The target was an acyl carrier protein from an unclassified Micromonospora.

Target sequence: MRMTITEEVQQQIAAVCEVGLEEIDLAARLSDLPHMDSLRFVELVAWARDRWQIDLRWNTLLDVQTGHAFVDLIEAARGRDLPEQRPHPSPDLRPGL

Starting minibinder: QNFKDYNLRVFYSLSPSEREILFRKLSRKYPDIEDEEDLDSFIYVLARFEPDKIDEFIRRILAQ

Predicted structure:
Amino acid sequence: MRMTITEEVQQQIAAVCEVGLEEIDLAARLSDLPHMDSLRFVELVAWARDRWQIDLRWNTLLDVQTGHAFVDLIEAARGRDLPEQRPHPSPDLRPGL
Amino acid sequence: QNFKDYNLRVFYSLSPSEREILFRKLSRKYPDIEDEEDLDSFIYVLARFEPDKIDEFIRRILAQ
């Protein structure tokens, strides 16, 4: 009964756009999906960030044009938490505020 | 991506103070807009969905 990220994203897109699951083609451009608009996309992003507790920055979303690309970004954001390297705290020095 | 193909005339014509106002108003509505790069990317993403409405959107936010 466990859903993949792909299946969850497809279901959520269908829910946000208020259409059936069969009307959502993850290979299609998100802007071409039925009823998709800017507000619904913002809601989809907010849902994904909450669902997986990930940070989806708008600069990373700029290259997301399809549902598949959105899934890939979510998977990449989840993979950044893998403990394959030791923590190395950054210096507190930052260029001009 | 064809950002220059979008009608972003208003966005590109904003003064520095108008950009700051836009940033502050949008970041209040969308807290995940944390800096100017987020602002630019947010506007470009929205313009992808509704390219003929983005200038009016910006004017409406600034007028609030």
């Amino acid at each position: 009964m466990r859903m993949t990220i792909t299946e969850e994203v497809q279901q959520q897109i269908a829910a946000v756009c208020e259409v059936g699951l069969e009307e959502i083609d993850l290979a299609a451009r998100l802007s071409d999906l039925p009823h998709m608009d800017s507000l619904r996309f913002v809601e989809l992003v907010a849902w994904a960030r909450d669902r997986w507790q990930i940070d989806l920055r708008w600069n990373t979303l700029l290259d997301v044009q399809t549902g598949h690309a959105f899934v890939d970004l979510i998977e990449a954001a989840r993979g950044r938490d893998l403990p394959e390297q030791r923590p190395h705290p950054s210096p507190d020095l930052r260029p001009g505020l | 991506q064809n950002f220059k193909d979008y009608n972003l005339r208003v966005f590109y014509s904003l003064s520095p103070s108008e950009r700051e106002i836009l940033f502050r108003k949008l970041s209040r509505k969308y807290p995940d807009i944390e800096d100017e790069e987020d602002l630019d990317s947010f506007i470009y993403v929205l313009a992808r969905f509704e390219p003929d409405k983005i200038d009016e959107f910006i004017r409406r936010i600034l007028a609030q």

All structures and outcomes here were computed, not measured, with each effect judged by comparing predicted interfaces.

## Variant 1

Changing the binder's third helix, Glu37 to Gln, Phe42 to Trp and Phe49 to Asn, was computed to be highly unfavorable against the starting design. Phe49 had rested against the target's Leu30, Ser31, Met36, Asp37, Ser38 and Phe41, a largely nonpolar patch that small, polar Asn probably covered poorly. The model could not place this variant reliably, so the cause stayed uncertain.

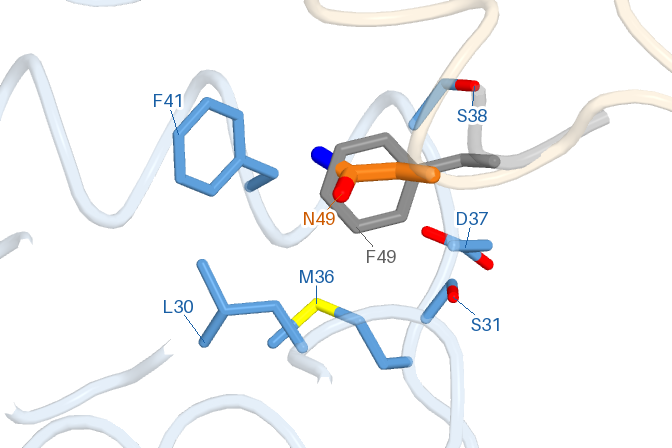
Phe49 to Asn near target Leu30, Met36 and Phe41, with the old side chain gray, the new one orange and target residues blue. Dashes in these pictures mark polar contacts in a single prediction; a bond that most other predictions lack is treated as absent in the text.

## Variant 2

With Asp35 to Trp, Tyr44 to Glu and Phe49 to Tyr, the binder was predicted to bind much more weakly, and no dependable arrangement emerged. Tyr preserved the aromatic ring at 49. However, Trp could not replace loop residue Asp35's salt bridge to target Arg57, and Glu brought a negative charge where Tyr44 had touched target Leu62.

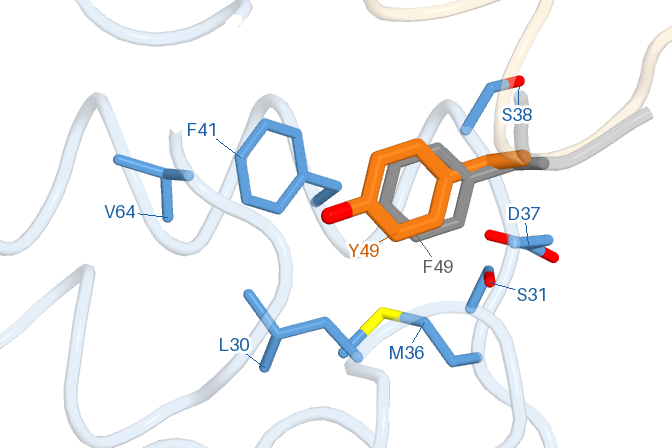
Phe49 to Tyr beside target Leu30, Met36 and Phe41.

## Variant 3

Phe3 to Ile, Glu37 to Gly and Arg48 to Gln left predicted binding essentially unchanged. Position 3 had no lasting target contact. Gly gave up Glu37's hydrogen bond to target Asn59, which therefore looked dispensable. Arg48, on the third helix, had hydrogen-bonded to the target backbone at Leu62 and Val64, and Gln kept the Leu62 bond.

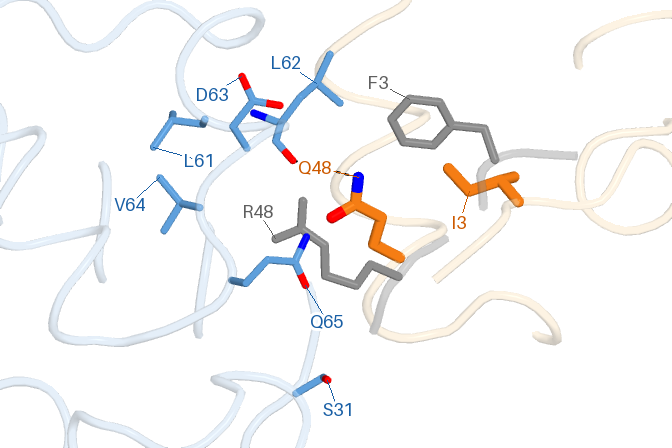
Arg48 to Gln and Phe3 to Ile, with target Leu62 and Val64.

## Variant 4

Gln1 to His, Asp38 to Tyr and Phe49 to Leu made binding less likely, by the model. Leu still reached target Leu30, Ser31 and Phe41, but not Met36, Asp37 or Ser38. Tyr38 traded a salt bridge with target Arg57 for a hydrogen bond, and binder Asp35 lost its bridge too. Thinner packing and lost charge pairing could both have contributed.

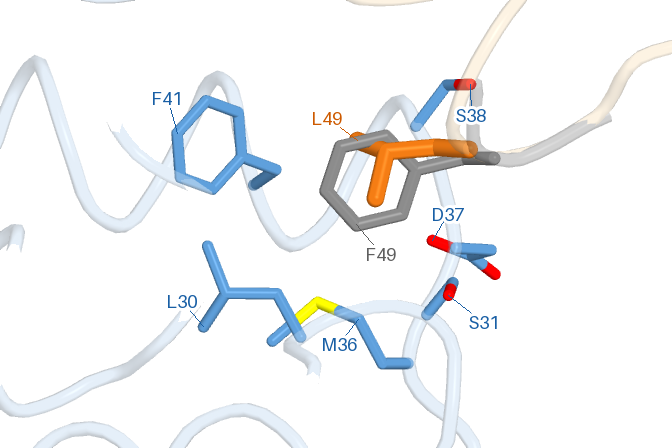
Phe49 to Leu near target Leu30, Ser31 and Phe41.

## Variant 5

The combination of Asp35 to Pro, Ser41 to Tyr and Glu50 to Ile was computed to be very unfavorable. Its position on the target was unresolved. Ser41 had sat on the third helix against target Trp58 and Asn59, perhaps leaving no room for a ring. Pro also ruled out the salt bridge to target Arg57, and Ile the side-chain hydrogen bond to target Ser38.

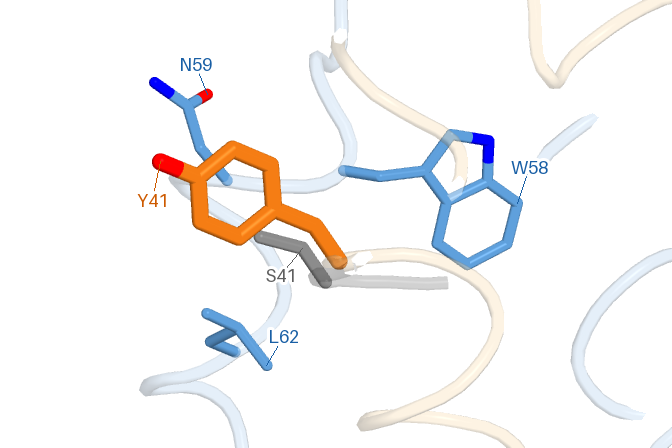
Ser41 to Tyr beside target Trp58, Asn59 and Leu62.

## Variant 6

Much weaker binding was predicted for Leu46 to Ser, Arg48 to Thr and Phe49 to Trp. Trp touched the same target residues as Phe, and Ser46 hydrogen-bonded to target Ser38. Thr48 lost the bonds to the target backbone, probably being too short, though that did not clearly explain so large a drop.

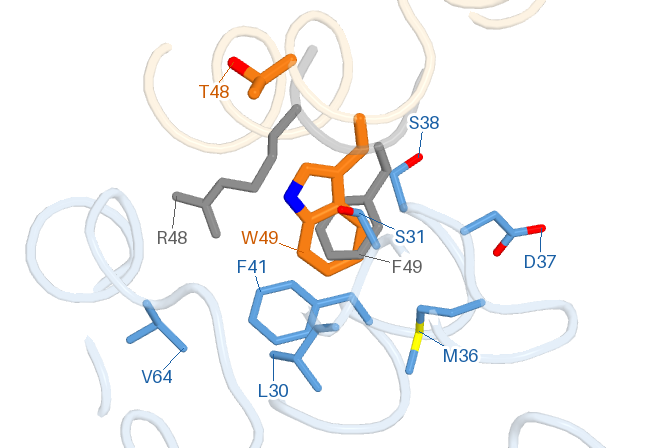
Phe49 to Trp and Arg48 to Thr, with target Met36, Phe41 and Val64.

## Variant 7

Phe3 to Ala, Leu46 to Phe and Arg48 to Val proved unfavorable in the computation. Position 3 remained uninvolved, and Phe46 leaned on target Ser38 as Leu had. The clearest loss was at 48, where Val's side chain could not donate hydrogen bonds to the target backbone.

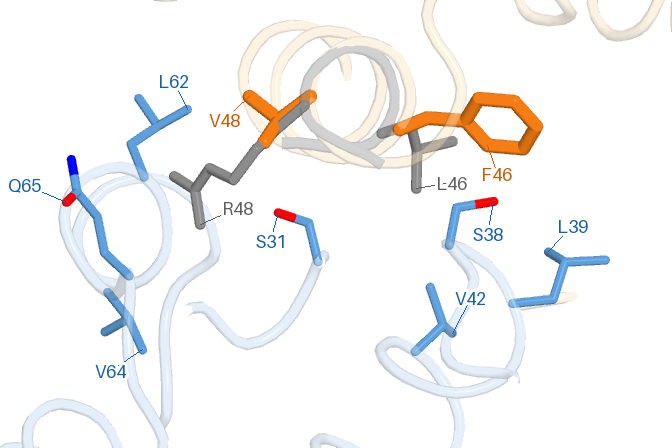
Arg48 to Val and Leu46 to Phe, with target Ser38, Leu62 and Val64.

## Variant 8

By the model, a variant carrying Phe3 to Tyr, Arg48 to Pro and Phe49 to Val was far less likely to bind. It had no trustworthy docked structure. Pro may have distorted the third helix while removing Arg48's hydrogen bonds, and Val offered much less surface than Phe.

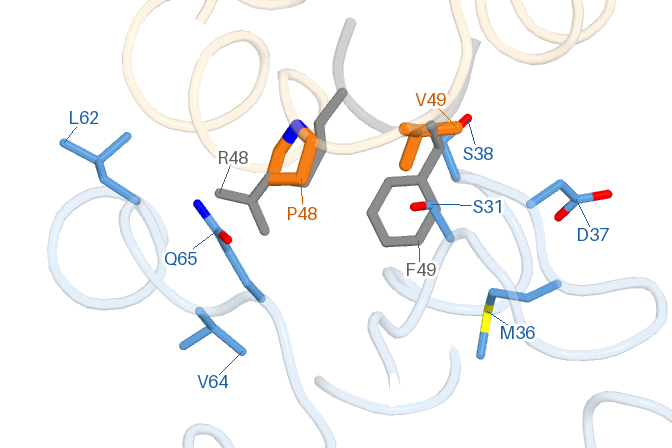
Phe49 to Val and Arg48 to Pro, near target Met36, Ser38 and Leu62.

## Variant 9

Gln1 to Leu, Asp38 to Ile and Ser41 to Ala were together predicted to weaken binding sharply. The model found no convincing fit. Gln1 had made no stable contact and Ala removed only a hydroxyl, making the loss of Asp38's charge opposite target Arg57 a plausible cause.

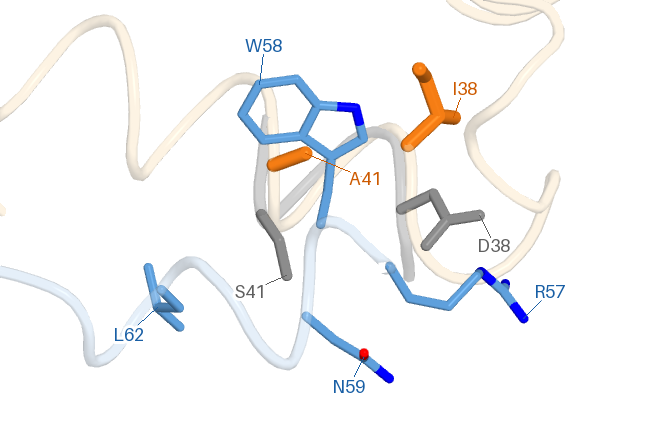
Ser41 to Ala and Asp38 to Ile, overlaid on the earlier pose near target Arg57, Trp58 and Asn59.

## Variant 10

Tyr30 to His, Glu34 to Arg and Phe49 to Tyr were predicted to tighten binding, and this variant became the best design so far. In the loop before the third helix, Glu34 had only grazed target Arg57. Arg34 formed a salt bridge with target Asp55, a likely benefit despite the positive Arg57 nearby. His30 largely withdrew from target Val42. Tyr49 kept Phe's contacts, suggesting that variant 2 had suffered from its other substitutions.

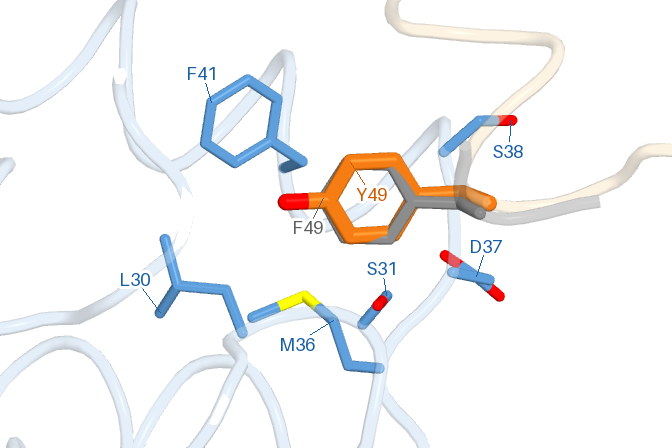
Phe49 to Tyr among target Leu30, Met36, Ser38 and Phe41.

## Variant 11

Against that new baseline, Lys29 to Glu, Asp32 to Leu and Glu50 to Arg were computed to be strongly unfavorable. No reliable complex was predicted. Lys29 had lacked a steady target contact, but loop residue Asp32 had paired with target Arg49 and hydrogen-bonded to target Trp58, and Leu could do neither. Arg may also have been too long beside target Ser38.

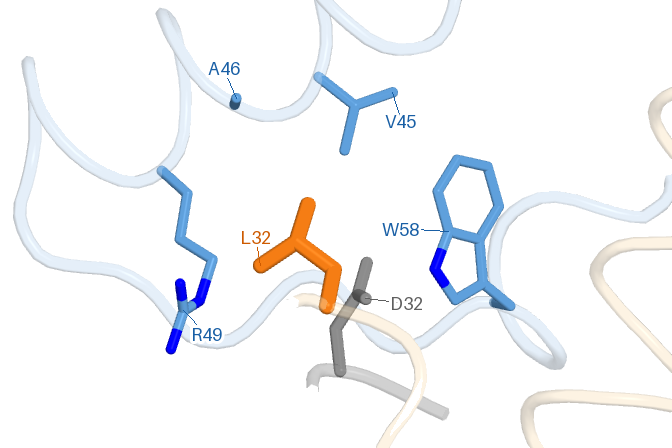
Asp32 to Leu near target Arg49 and Trp58.

## Variant 12

Binding became far less likely, by the model, with Arg34 to Lys, Asp38 to Tyr and Tyr49 to Asn. The binder's placement was uncertain. Lys retained the positive charge, but the other substitutions removed an acid facing target Arg57 and the ring at 49, echoing earlier setbacks.

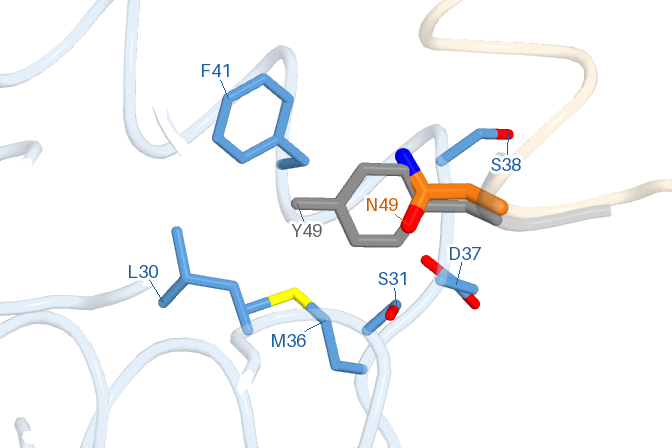
Tyr49 to Asn, overlaid on the earlier pose near target Leu30, Met36 and Phe41.

## Variant 13

Asp32 to Ser, Val45 to Ile and Glu50 to Ser were computed to be favorable, and all were carried forward in a new best design so far. On the third helix, the larger Ile45 added target Leu61 to Val's contacts with Phe41, Trp58 and Leu62. Ser50 hydrogen-bonded to both the side chain and backbone of target Ser38, and removed a negative charge near target Asp37. Ser32 kept the hydrogen bond to target Trp58 but lost the salt bridge to Arg49, which apparently was not essential. No substitution could be credited alone.

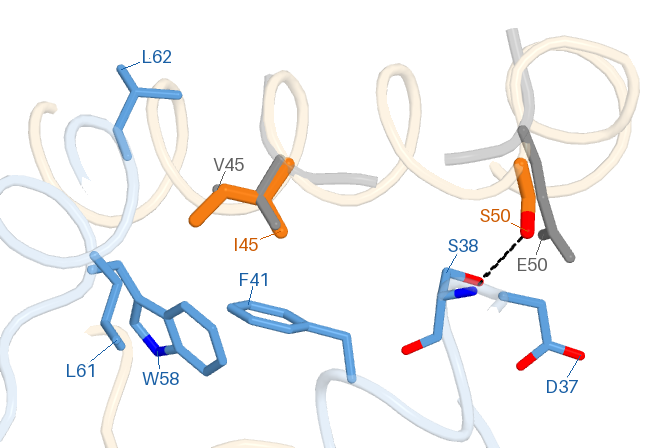
Val45 to Ile and Glu50 to Ser, with target Asp37, Ser38, Trp58 and Leu61.

## Variant 14

Ser32 to Phe, Asp35 to Met and Ser41 to Phe gave much weaker predicted binding than the best design so far. The model settled on no clear orientation. These nonpolar side chains could not supply the hydrogen bond to target Trp58 or the salt bridge to Arg57, and a ring at 41 may again have caused crowding.

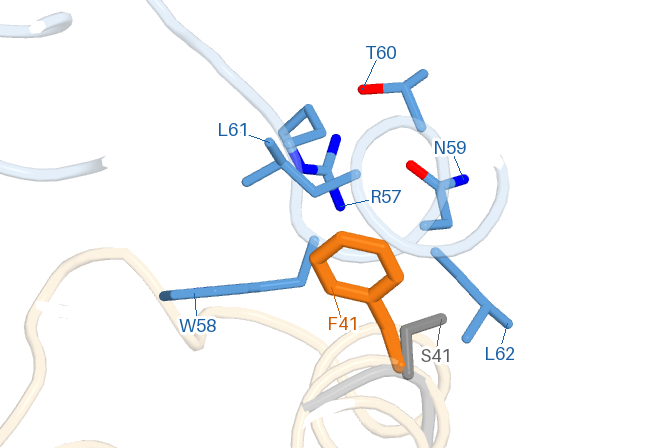
Ser41 to Phe, overlaid on the earlier pose near target Trp58, Asn59 and Leu62.

## Variant 15

Asp38 to Ile, Arg48 to Glu and Tyr49 to Gln were computed to be highly unfavorable. The geometry was again unreliable, but each removed something plausibly useful: an acid facing target Arg57, a hydrogen-bond donor for the target backbone, and the ring over the Met36 patch.

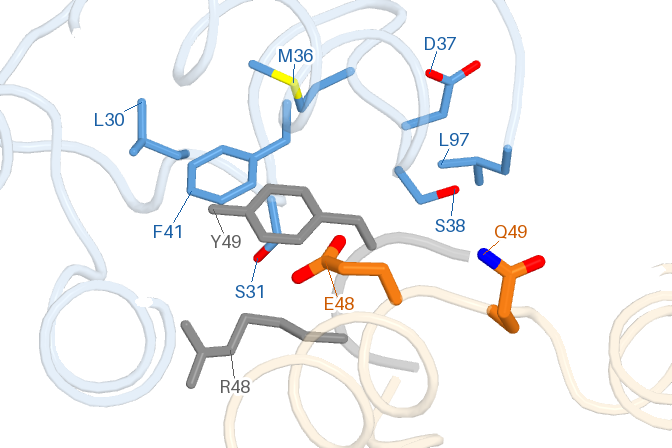
Tyr49 to Gln and Arg48 to Glu, overlaid on the earlier pose near target Leu30, Met36 and Phe41.

## Variant 16

His30 to Tyr, Tyr44 to Lys and the binder's Asp55 to Asn were computed to be about neutral and were not kept. Tyr30 regained contact with target Val42, while position 55, on the fourth helix, made no consistent contact. Lys44 lay against target Leu62 as Tyr had, presumably using its hydrocarbon stem.

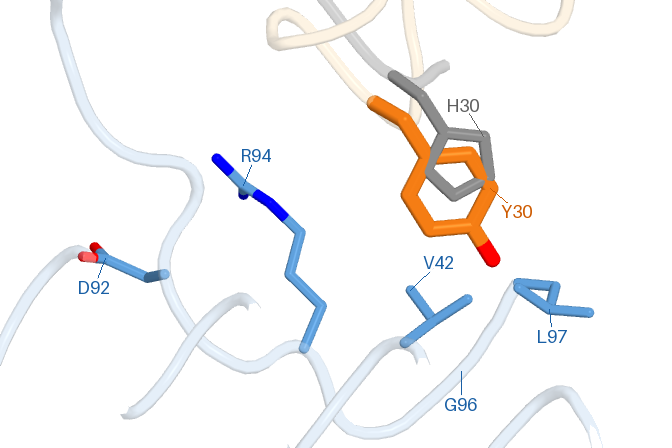
His30 to Tyr near target Val42.

## What the predictions favored

Variant 13 was the best overall, predicted to bind far more tightly than the start, with a confidently modelled interface. It carried Tyr30 to His, Asp32 to Ser, Glu34 to Arg, Val45 to Ile, Phe49 to Tyr and Glu50 to Ser.

Final sequence: QNFKDYNLRVFYSLSPSEREILFRKLSRKHPSIRDEEDLDSFIYILARYSPDKIDEFIRRILAQ

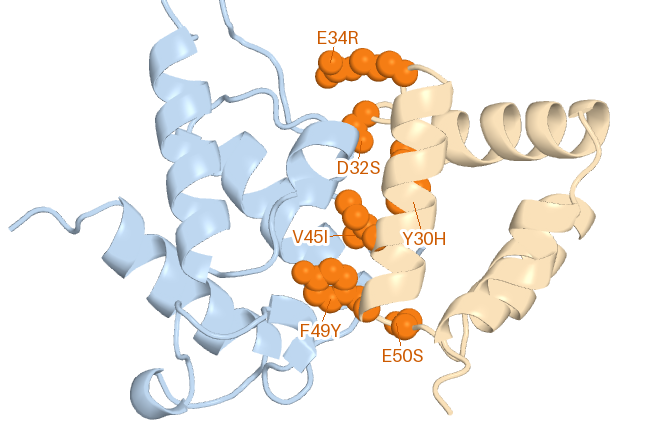
The final complex, with the target pale blue, the binder pale orange and the side chains changed from the start as orange spheres.

Because substitutions came in groups, these preferences are inferences. The binder's third helix carried most of the interface. The predictions favored Tyr or Phe at 49 over the target's Leu30, Met36 and Phe41, and Ile at 45 against its Trp58, Leu61 and Leu62. Binder Phe42, against target Val42 and Trp58, and Ser41 stayed in every leading design.

Around that core, the model favored Asp at 35 and 38 facing target Arg57, Arg at 34 reaching target Asp55, and a long hydrogen-bond donor, Arg or Gln, at 48. Small polar Ser suited 32 and 50, beside target Trp58 and Ser38 respectively. Binder positions 3, 30 and 37 looked more forgiving.

The predictions argued against removing the acids opposite target Arg57, shrinking or enlarging the ring at 49, putting an aromatic at 41, or placing bulky nonpolar side chains at 32.